# A helical minibinder at the surface of an XRE family regulator

The starting design is a minibinder of 67 residues that lays the first and third of its three helices against its target, an XRE family transcriptional regulator from Enterobacterales. All structures and binding outcomes described here are computational predictions, not measurements.

Target sequence, which may be one domain of the protein: MSNNLNSNGYPEEMAEDIDLQRAERIKKAILGKFTYERMEELSGINIGTLKRIANAQRDAKISELEKIAEITQTDIFELIFGSSNSDIYDSSKRFFETRSKDAAQAAHFIIYNLRTLDDEDILCLGRVSSALQTATTSRKWDELFGKKKG

Starting binder sequence: MTFEEFVEELLEKLRNLYPEDDPDFKKLLKEVEKLVEDFKKNGGSEEFYKQRVFDLIKAFMEKKANQ

Predicted starting complex, target first:
């Protein structure tokens, strides 16, 4: 199909660049707690825009994502990346299938204990994991951007 | 959240997803650094700069998804 523009003058290519999985995450975040009408009232984002974003007909702007995330009490970076536990678990599942029994058991206990650790301890485990694999890499990355407060 | 805080958290998430020695990731980091420097020097709308960084990230992720 060689459509040049839709009836509103938008290039068709703009619609094809929209991340379908991000749109679905946004849709679930909104409708899990509200209606589109209520979200319009709380966010000030037009209901037509909300529906187009949720149905992958228009990509959300970062300002719209910030409002939606705040109102739905969702981590904005989970909306953006879909770095949900399911994606992490899928990679970890393949890891468990390819490791020795002892290593897989140790990894299982680490994951199980995440339920009771506070955020500071979880961040510490993340840094230890990075240090074991790419410590020099992680330090260079932080130095490149000058942020050292963590 | 400020622009600098947004960038820091965003790049931390990306670091967990992509290897640091990836040439495309290194290029992305340089482009983001340039935007941060431009924001610090010239000021302006934090929302505008957040959107600029978000656009760079989307293009990078789309490129990696097609490889």
């Amino acid at each position: 199909m060689s459509n040049n523009l839709n009836s509103n003058g938008y290039p068709e290519e703009m619609a094809e660049d929209i991340d379908l999985q991000r749109a679905e995450r946004i849709k679930k975040a909104i409708l899990g707690k509200f209606t589109y009408e209520r979200m319009e009232e709380l966010s000030g984002i037009n209901i037509g825009t909300l529906k187009r974003i949720a149905n992958a007909q228009r990509d959300a702007k970062i300002s719209e994502l910030e409002k939606i995330a705040e109102i739905t009490q969702t981590d904005i970076f989970e909306l953006i990346f879909g770095s949900s536990n399911s994606d992490i678990y899928d990679s970890s599942k393949r890891f468990f299938e390819t490791r020795s029994k002892d290593a897989a058991q140790a990894a299982h206990f680490i994951i199980y204990n995440l339920r009771t650790l506070d955020d500071e301890d979880i961040l510490c485990l993340g840094r230890v994991s990075s240090a074991l694999q790419t410590a020099t890499t992680s330090r260079k990355w932080d130095e490149l951007f000058g942020k050292k407060k963590g | 959240m400020t622009f600098e805080e947004f960038v820091e958290e965003l790049l931390e998430k990306l670091r967990n997803l992509y290897p640091e020695d990836d040439p495309d990731f290194k290029k992305l980091l340089k482009e983001v650094e340039k935007l941060v420097e431009d924001f610090k020097k010239n000021g302006g709308s934090e929302e505008f700069y957040k959107q600029r960084v978000f656009d760079l990230i989307k293009a990078f992720m789309e490129k990696k998804a097609n490889q």

Helix 1 of the binder covers two target aromatics, Phe77 and Phe81, using Phe6, Glu9, Leu10, Lys13, Leu14 and Leu17. Helix 3 sets Phe54 against target Ile62, Leu65 and Ile80. Polar contacts border this hydrophobic center: binder Glu47 and Gln51 form hydrogen bonds, while binder Lys50 and Lys58 pair with target Glu66 and Asp59, respectively. Binder Leu11 and helix 2 also touch a patch near the target's C-terminus.

Each round compares one mutation with the baseline, the best design up to that point.

## Helix 3 beside target Glu66

Round 1 tests Lys50Phe, which is far inferior to the starting design by the score. Binder Lys50 rests against target Ile62 and Glu66 and forms a salt bridge with the latter. With phenylalanine there, the binder cannot be placed reliably on the target. A ring could offer nonpolar contact to the isoleucine, but it has no charge for the carboxylate, which probably explains the loss. Lysine stays.

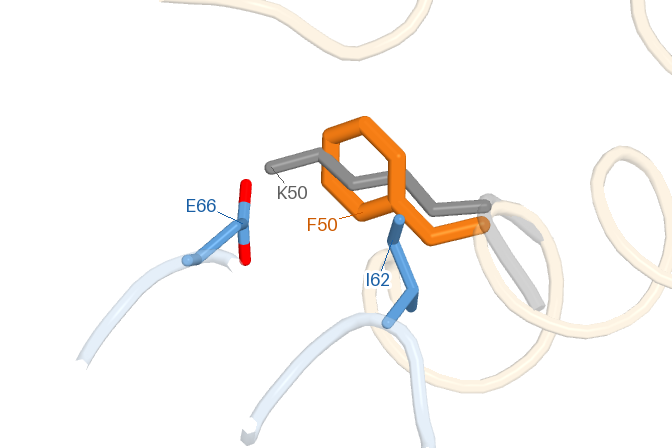
Lys50Phe laid onto the earlier pose near target Ile62 and Glu66, with the old side chain in gray, the new one in orange and target residues in blue. Here and below, any dashes link polar atoms that lie close in one sampled model; the description keeps to bonds found in a majority of the models.

## Helix 1 over target Phe81

In round 2, Leu14Ile comes out about level with the baseline. Either side chain lies against target Phe81, suggesting that this contact tolerates a change of branching at constant size. Elsewhere, binder Lys13 gains a salt bridge to target Asp75, and binder Met1 leaves target Phe77. The mutation is not carried forward.

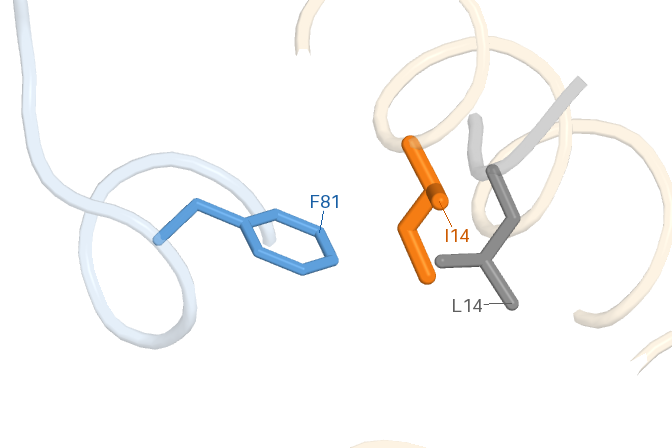
Leu14Ile beside target Phe81.

## The two ends of the binder

Glu62Arg, in round 3, is superior by the score. The original binder glutamate, near the end of helix 3, sits close to the like charge of target Asp17. Arginine contacts that aspartate and forms a salt bridge with it, so the gain plausibly comes from turning a repulsion into an attraction. Binder Lys13 also pairs with target Asp75, while binder Leu11 and Glu33 lose contact with target Phe145. This variant becomes the baseline.

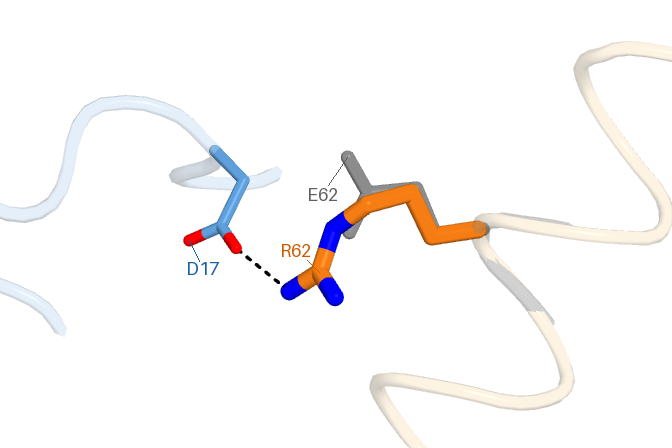
Glu62Arg and target Asp17, with the old binder laid onto the new pose.

Round 4 brings Met1Ser and leaves the score essentially unchanged. In the current baseline, binder Met1 only grazes target Glu66, and serine finds no consistent partner. The N-terminal residue appears to contribute little either way, and methionine is retained.

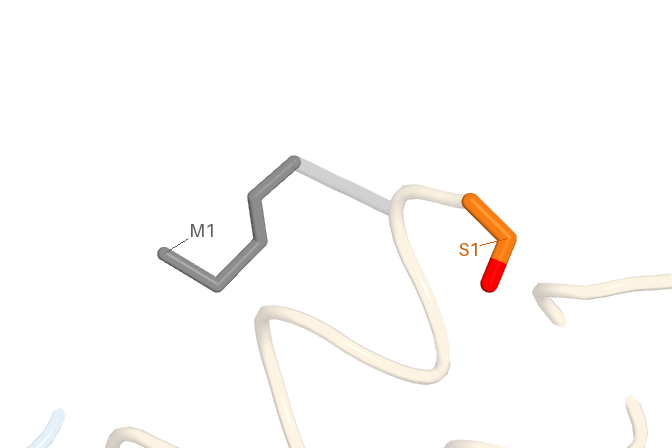
Met1Ser, with the old binder laid onto the new pose and no target residue near enough to be drawn.

## The surface around target Ile62

With Phe6His, round 5 gives a design that is far inferior by the score. Binder Phe6 spans target Ile62 and Phe77, linking the surfaces covered by the two main binding helices. The histidine variant has no dependable predicted position. Although histidine is aromatic, it is smaller and more polar, and its ring nitrogens are probably costly to bury between two nonpolar side chains. The baseline keeps Phe6.

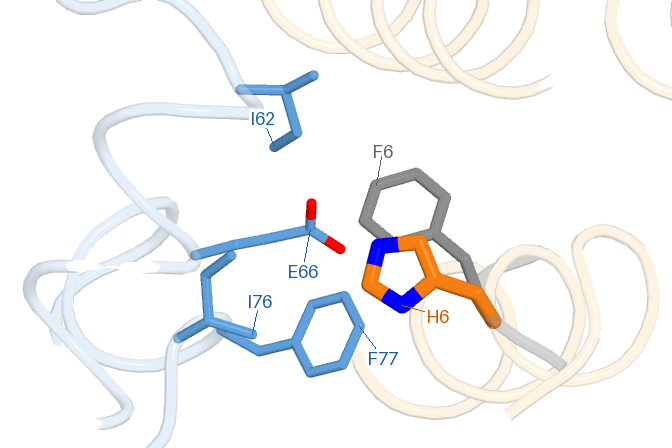
Phe6His laid onto the earlier pose, among target Ile62, Glu66, Ile76 and Phe77.

Round 6, Phe54Leu, is inferior by a wide margin. In the baseline, the ring of binder Phe54 touches target Arg22, Ile62, Leu65 and Ile80, whereas with leucine the arrangement of the complex becomes uncertain. Hydrophobicity alone seems insufficient here, since a shorter, branched side chain is unlikely to cover the same surface as a broad, flat ring. The mutation is set aside.

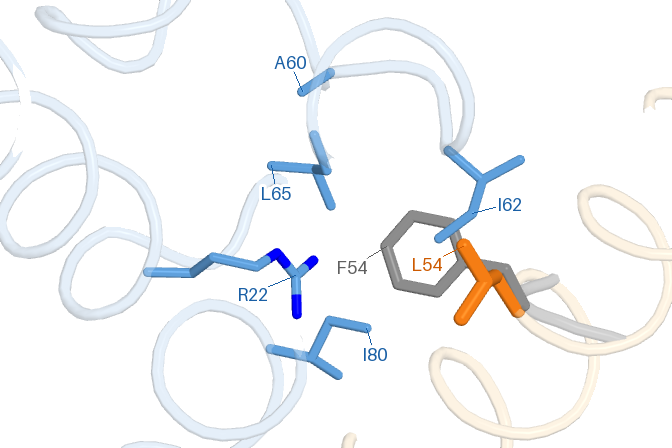
Phe54Leu laid onto the earlier pose, with target Arg22, Ala60, Ile62, Leu65 and Ile80.

By the score, Gln51Ala in round 7 is also far inferior. Binder Gln51 lies along target Lys61 and Ile62 and makes a hydrogen bond to the backbone of Ile62. The methyl group of alanine cannot make that bond, and no convincing binding mode emerges. Because a backbone group has little freedom to move, a bond to it may help fix the position of helix 3, though the mutation also removes packing surface. Glutamine remains.

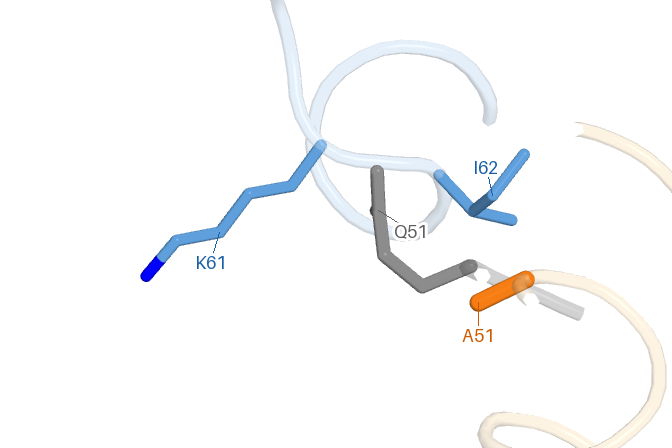
Gln51Ala next to target Lys61 and Ile62.

## The aromatic patch and its hydrophobic neighbors

Round 8 introduces Leu10Ala, which proves superior by the score. Alanine touches target Phe77 and Phe81, as leucine does, but the binder settles differently. Its Phe6 now reaches target Ile80, and its Lys13 gives up the salt bridge to target Asp75. A reasonable inference is that leucine is bulkier than this spot needs, and that trimming it lets neighboring residues fit better. Leu10Ala joins Glu62Arg in the baseline.

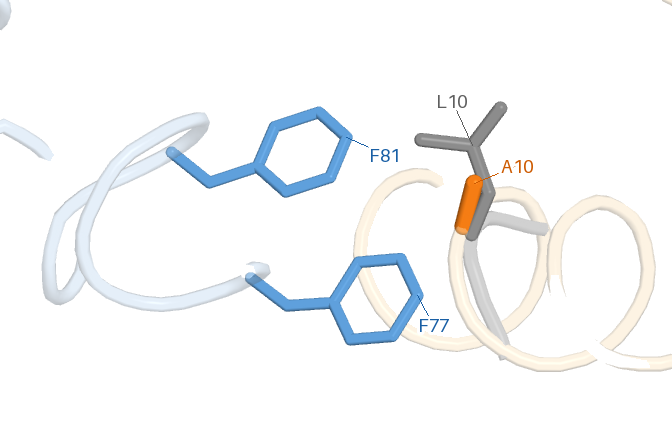
Leu10Ala against target Phe77 and Phe81, with the old binder laid onto the new pose.

Leu17Phe, the mutation of round 9, is inferior to this new baseline. Binder Leu17 leans on target Phe81, but the phenylalanine holds no lasting contact with the target, and the binder moves. The larger, stiffer side chain apparently cannot take over leucine's place, even with another aromatic ring nearby. The baseline is unchanged.

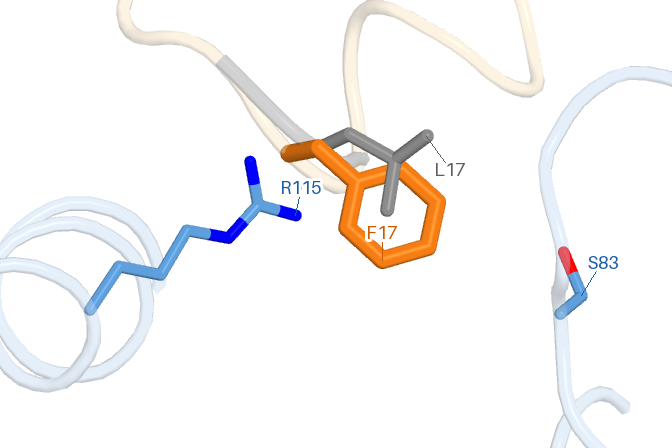
Leu17Phe near target Ser83 and Arg115, with the old binder laid onto the new pose.

In round 10, the score marks Ala10Lys as far inferior. Binder Ala10 fits against target Phe77 and Phe81, and with lysine the prediction no longer settles on a trustworthy complex. A long, charged side chain would likely crowd this nonpolar site and lose favorable contact with water. Alanine is kept.

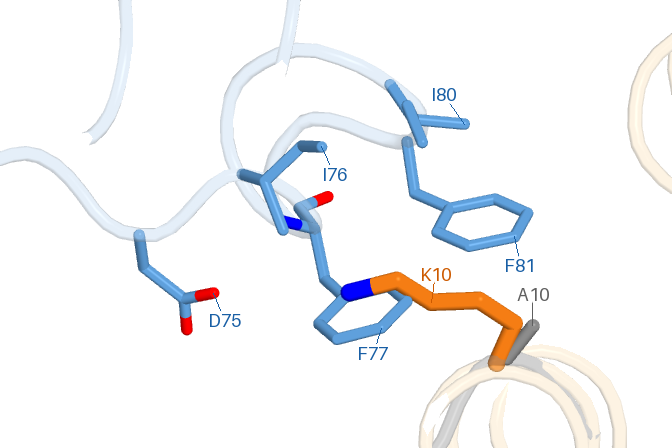
Ala10Lys laid onto the earlier pose, with target Asp75, Ile76, Phe77, Ile80 and Phe81.

Phe54Asp follows in round 11 and is greatly inferior by the score. The baseline holds the binder's ring against target Arg22, Ile62, Leu65 and Ile80, while the aspartate variant cannot be positioned with confidence. Any attraction to the arginine is presumably outweighed by lost packing and the cost of placing a carboxylate among aliphatic residues. Together with the leucine result, this points to a need for a large nonpolar ring, and Phe54 stays.

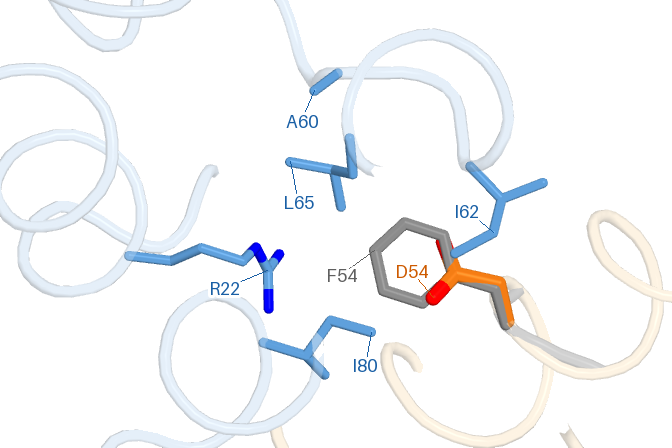
Phe54Asp laid onto the earlier pose, among target Arg22, Ala60, Ile62, Leu65 and Ile80.

Round 12 tests Ala10Ile, and the variant is inferior by the score. Isoleucine still meets target Phe77 and Phe81, but the pose changes and binder Phe6 loses the contact with target Ile80 that arrived with alanine. Alanine thus ranks above leucine, isoleucine and lysine, consistent with a site that has little spare room, and it remains in the baseline.

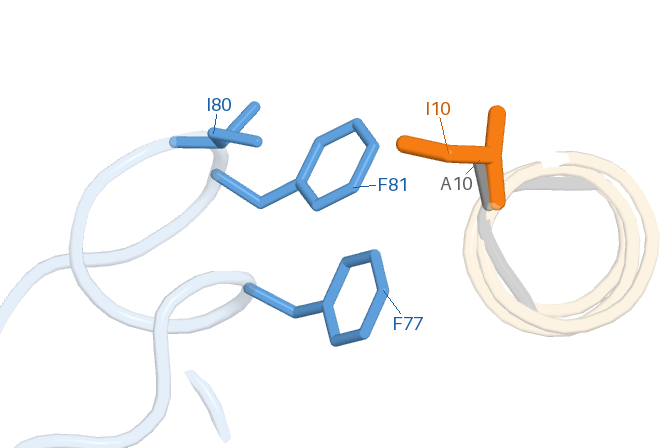
Ala10Ile with target Phe77, Ile80 and Phe81, the old binder laid onto the new pose.

The Lys13Glu variant of round 13 is far inferior to the baseline. Binder Lys13 lies across target Phe77 and Phe81, and its replacement leaves the binding geometry unresolved. The lysine has no salt bridge in this baseline, so a broken ion pair is not the evident cause. More likely, glutamate offers the rings less hydrocarbon surface and brings negative charge near target Asp75 and Glu78. Lysine is retained.

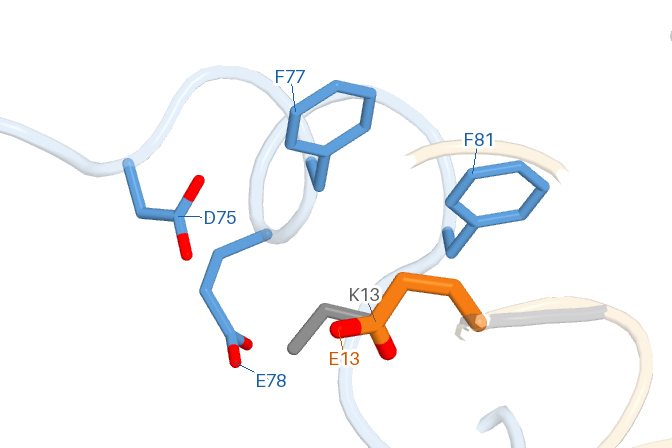
Lys13Glu laid onto the earlier pose, near target Asp75, Phe77, Glu78 and Phe81.

## Target Phe81 and the adjoining loop

Round 14 makes the mutation Leu14Phe, which is far inferior by the score. The new binder ring still touches target Phe81, so the contacts alone do not explain the size of the drop. The binder does shift, and since isoleucine is tolerated in an earlier baseline, the extra bulk may be disturbing the fit. Leucine stays.

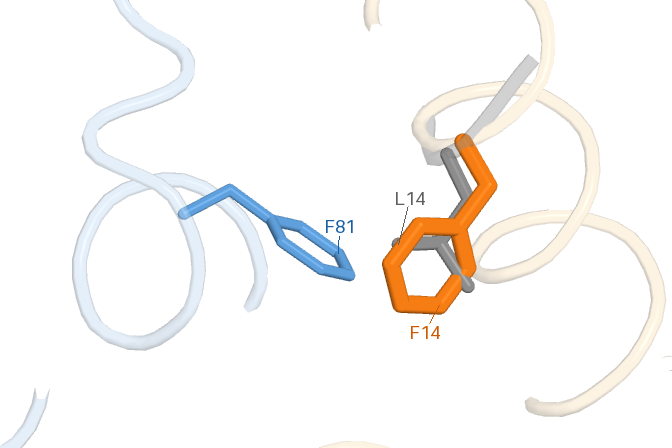
Leu14Phe beside target Phe81, with the old binder laid onto the new pose.

In round 15, Leu17Arg is superior by the score. As the pose adjusts, binder Arg17 preserves leucine's contact with target Phe81, adds hydrogen bonds to the backbone of target Phe81 and Gly82, and forms a salt bridge with target Asp87. Arginine seems suited to this boundary because its flexible stem can lie on the ring while its guanidinium group reaches polar partners beyond. Neither leucine nor phenylalanine can make those polar bonds. The mutation enters the baseline.

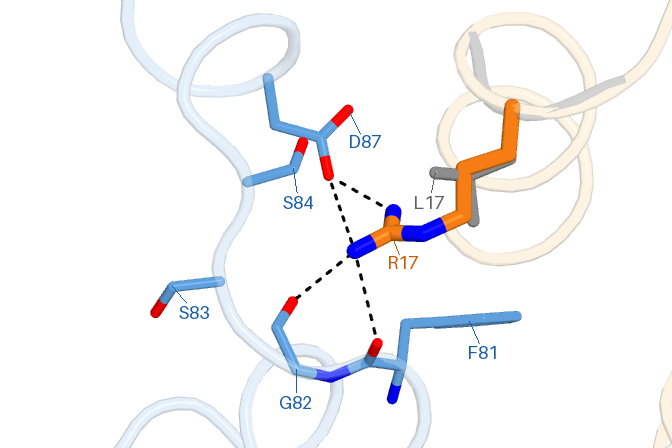
Leu17Arg with target Phe81, Gly82, Ser83, Ser84 and Asp87, the old binder laid onto the new pose.

## The tip of helix 3

Ala65Glu, in round 16, is inferior by the score. Binder Ala65 makes a small nonpolar contact with target Ala15, whereas glutamate has no stable partner and the binder changes position. The lost contact may matter, as may the added negative charge near an acidic stretch of the target. The mutation is not adopted.

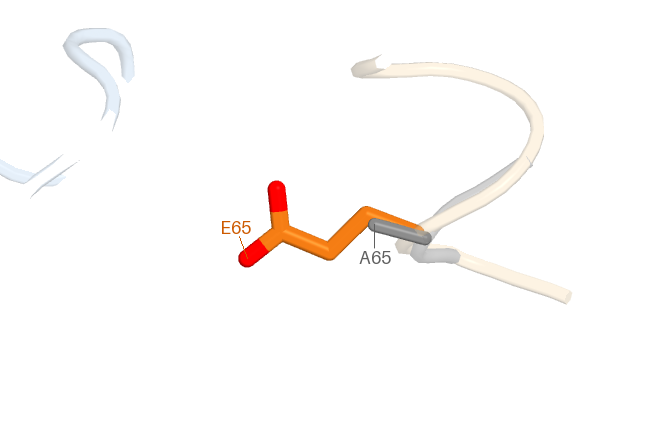
Ala65Glu, with the old binder laid onto the new pose and no target residue close enough to show.

## The interface as a whole

The best design of the series carries Leu10Ala/Leu17Arg/Glu62Arg. It is far superior to the starting design by the score, and its interface is predicted with confidence. In this complex, binder Arg62 pairs with target Asp19 and Asp59 instead of Asp17, which suggests that it suits the acidic region in general.

Final binder sequence: MTFEEFVEEALEKLRNRYPEDDPDFKKLLKEVEKLVEDFKKNGGSEEFYKQRVFDLIKAFMRKKANQ

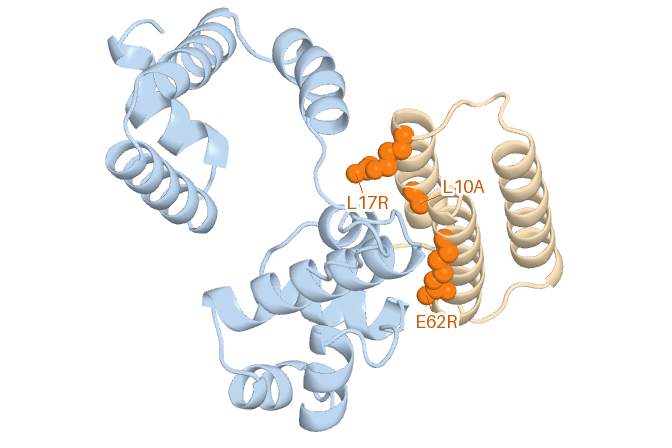
The whole final complex, with the target in pale blue, the binder in pale orange and the side chains that differ from the start as orange spheres.

The predictions favor a binder that closely fits the hydrophobic surface formed by target Ile62, Leu65, Phe77, Ile80 and Phe81. On the binder, that means phenylalanine at positions 6 and 54, a small alanine at 10, the long chain of lysine at 13 and a medium aliphatic residue at 14. Around this center, they favor binder Gln51 for its bond to the target backbone, and binder Arg17, Lys50 and Arg62 for their positive charges facing target carboxylates. Binder position 1 appears to matter little.

The predictions disfavor smaller or more polar replacements at binder positions 6 and 54, extra bulk at 10, phenylalanine at 14, 17 or 50, shortening Gln51 to alanine, and acidic side chains at 13, 54, 62 or 65.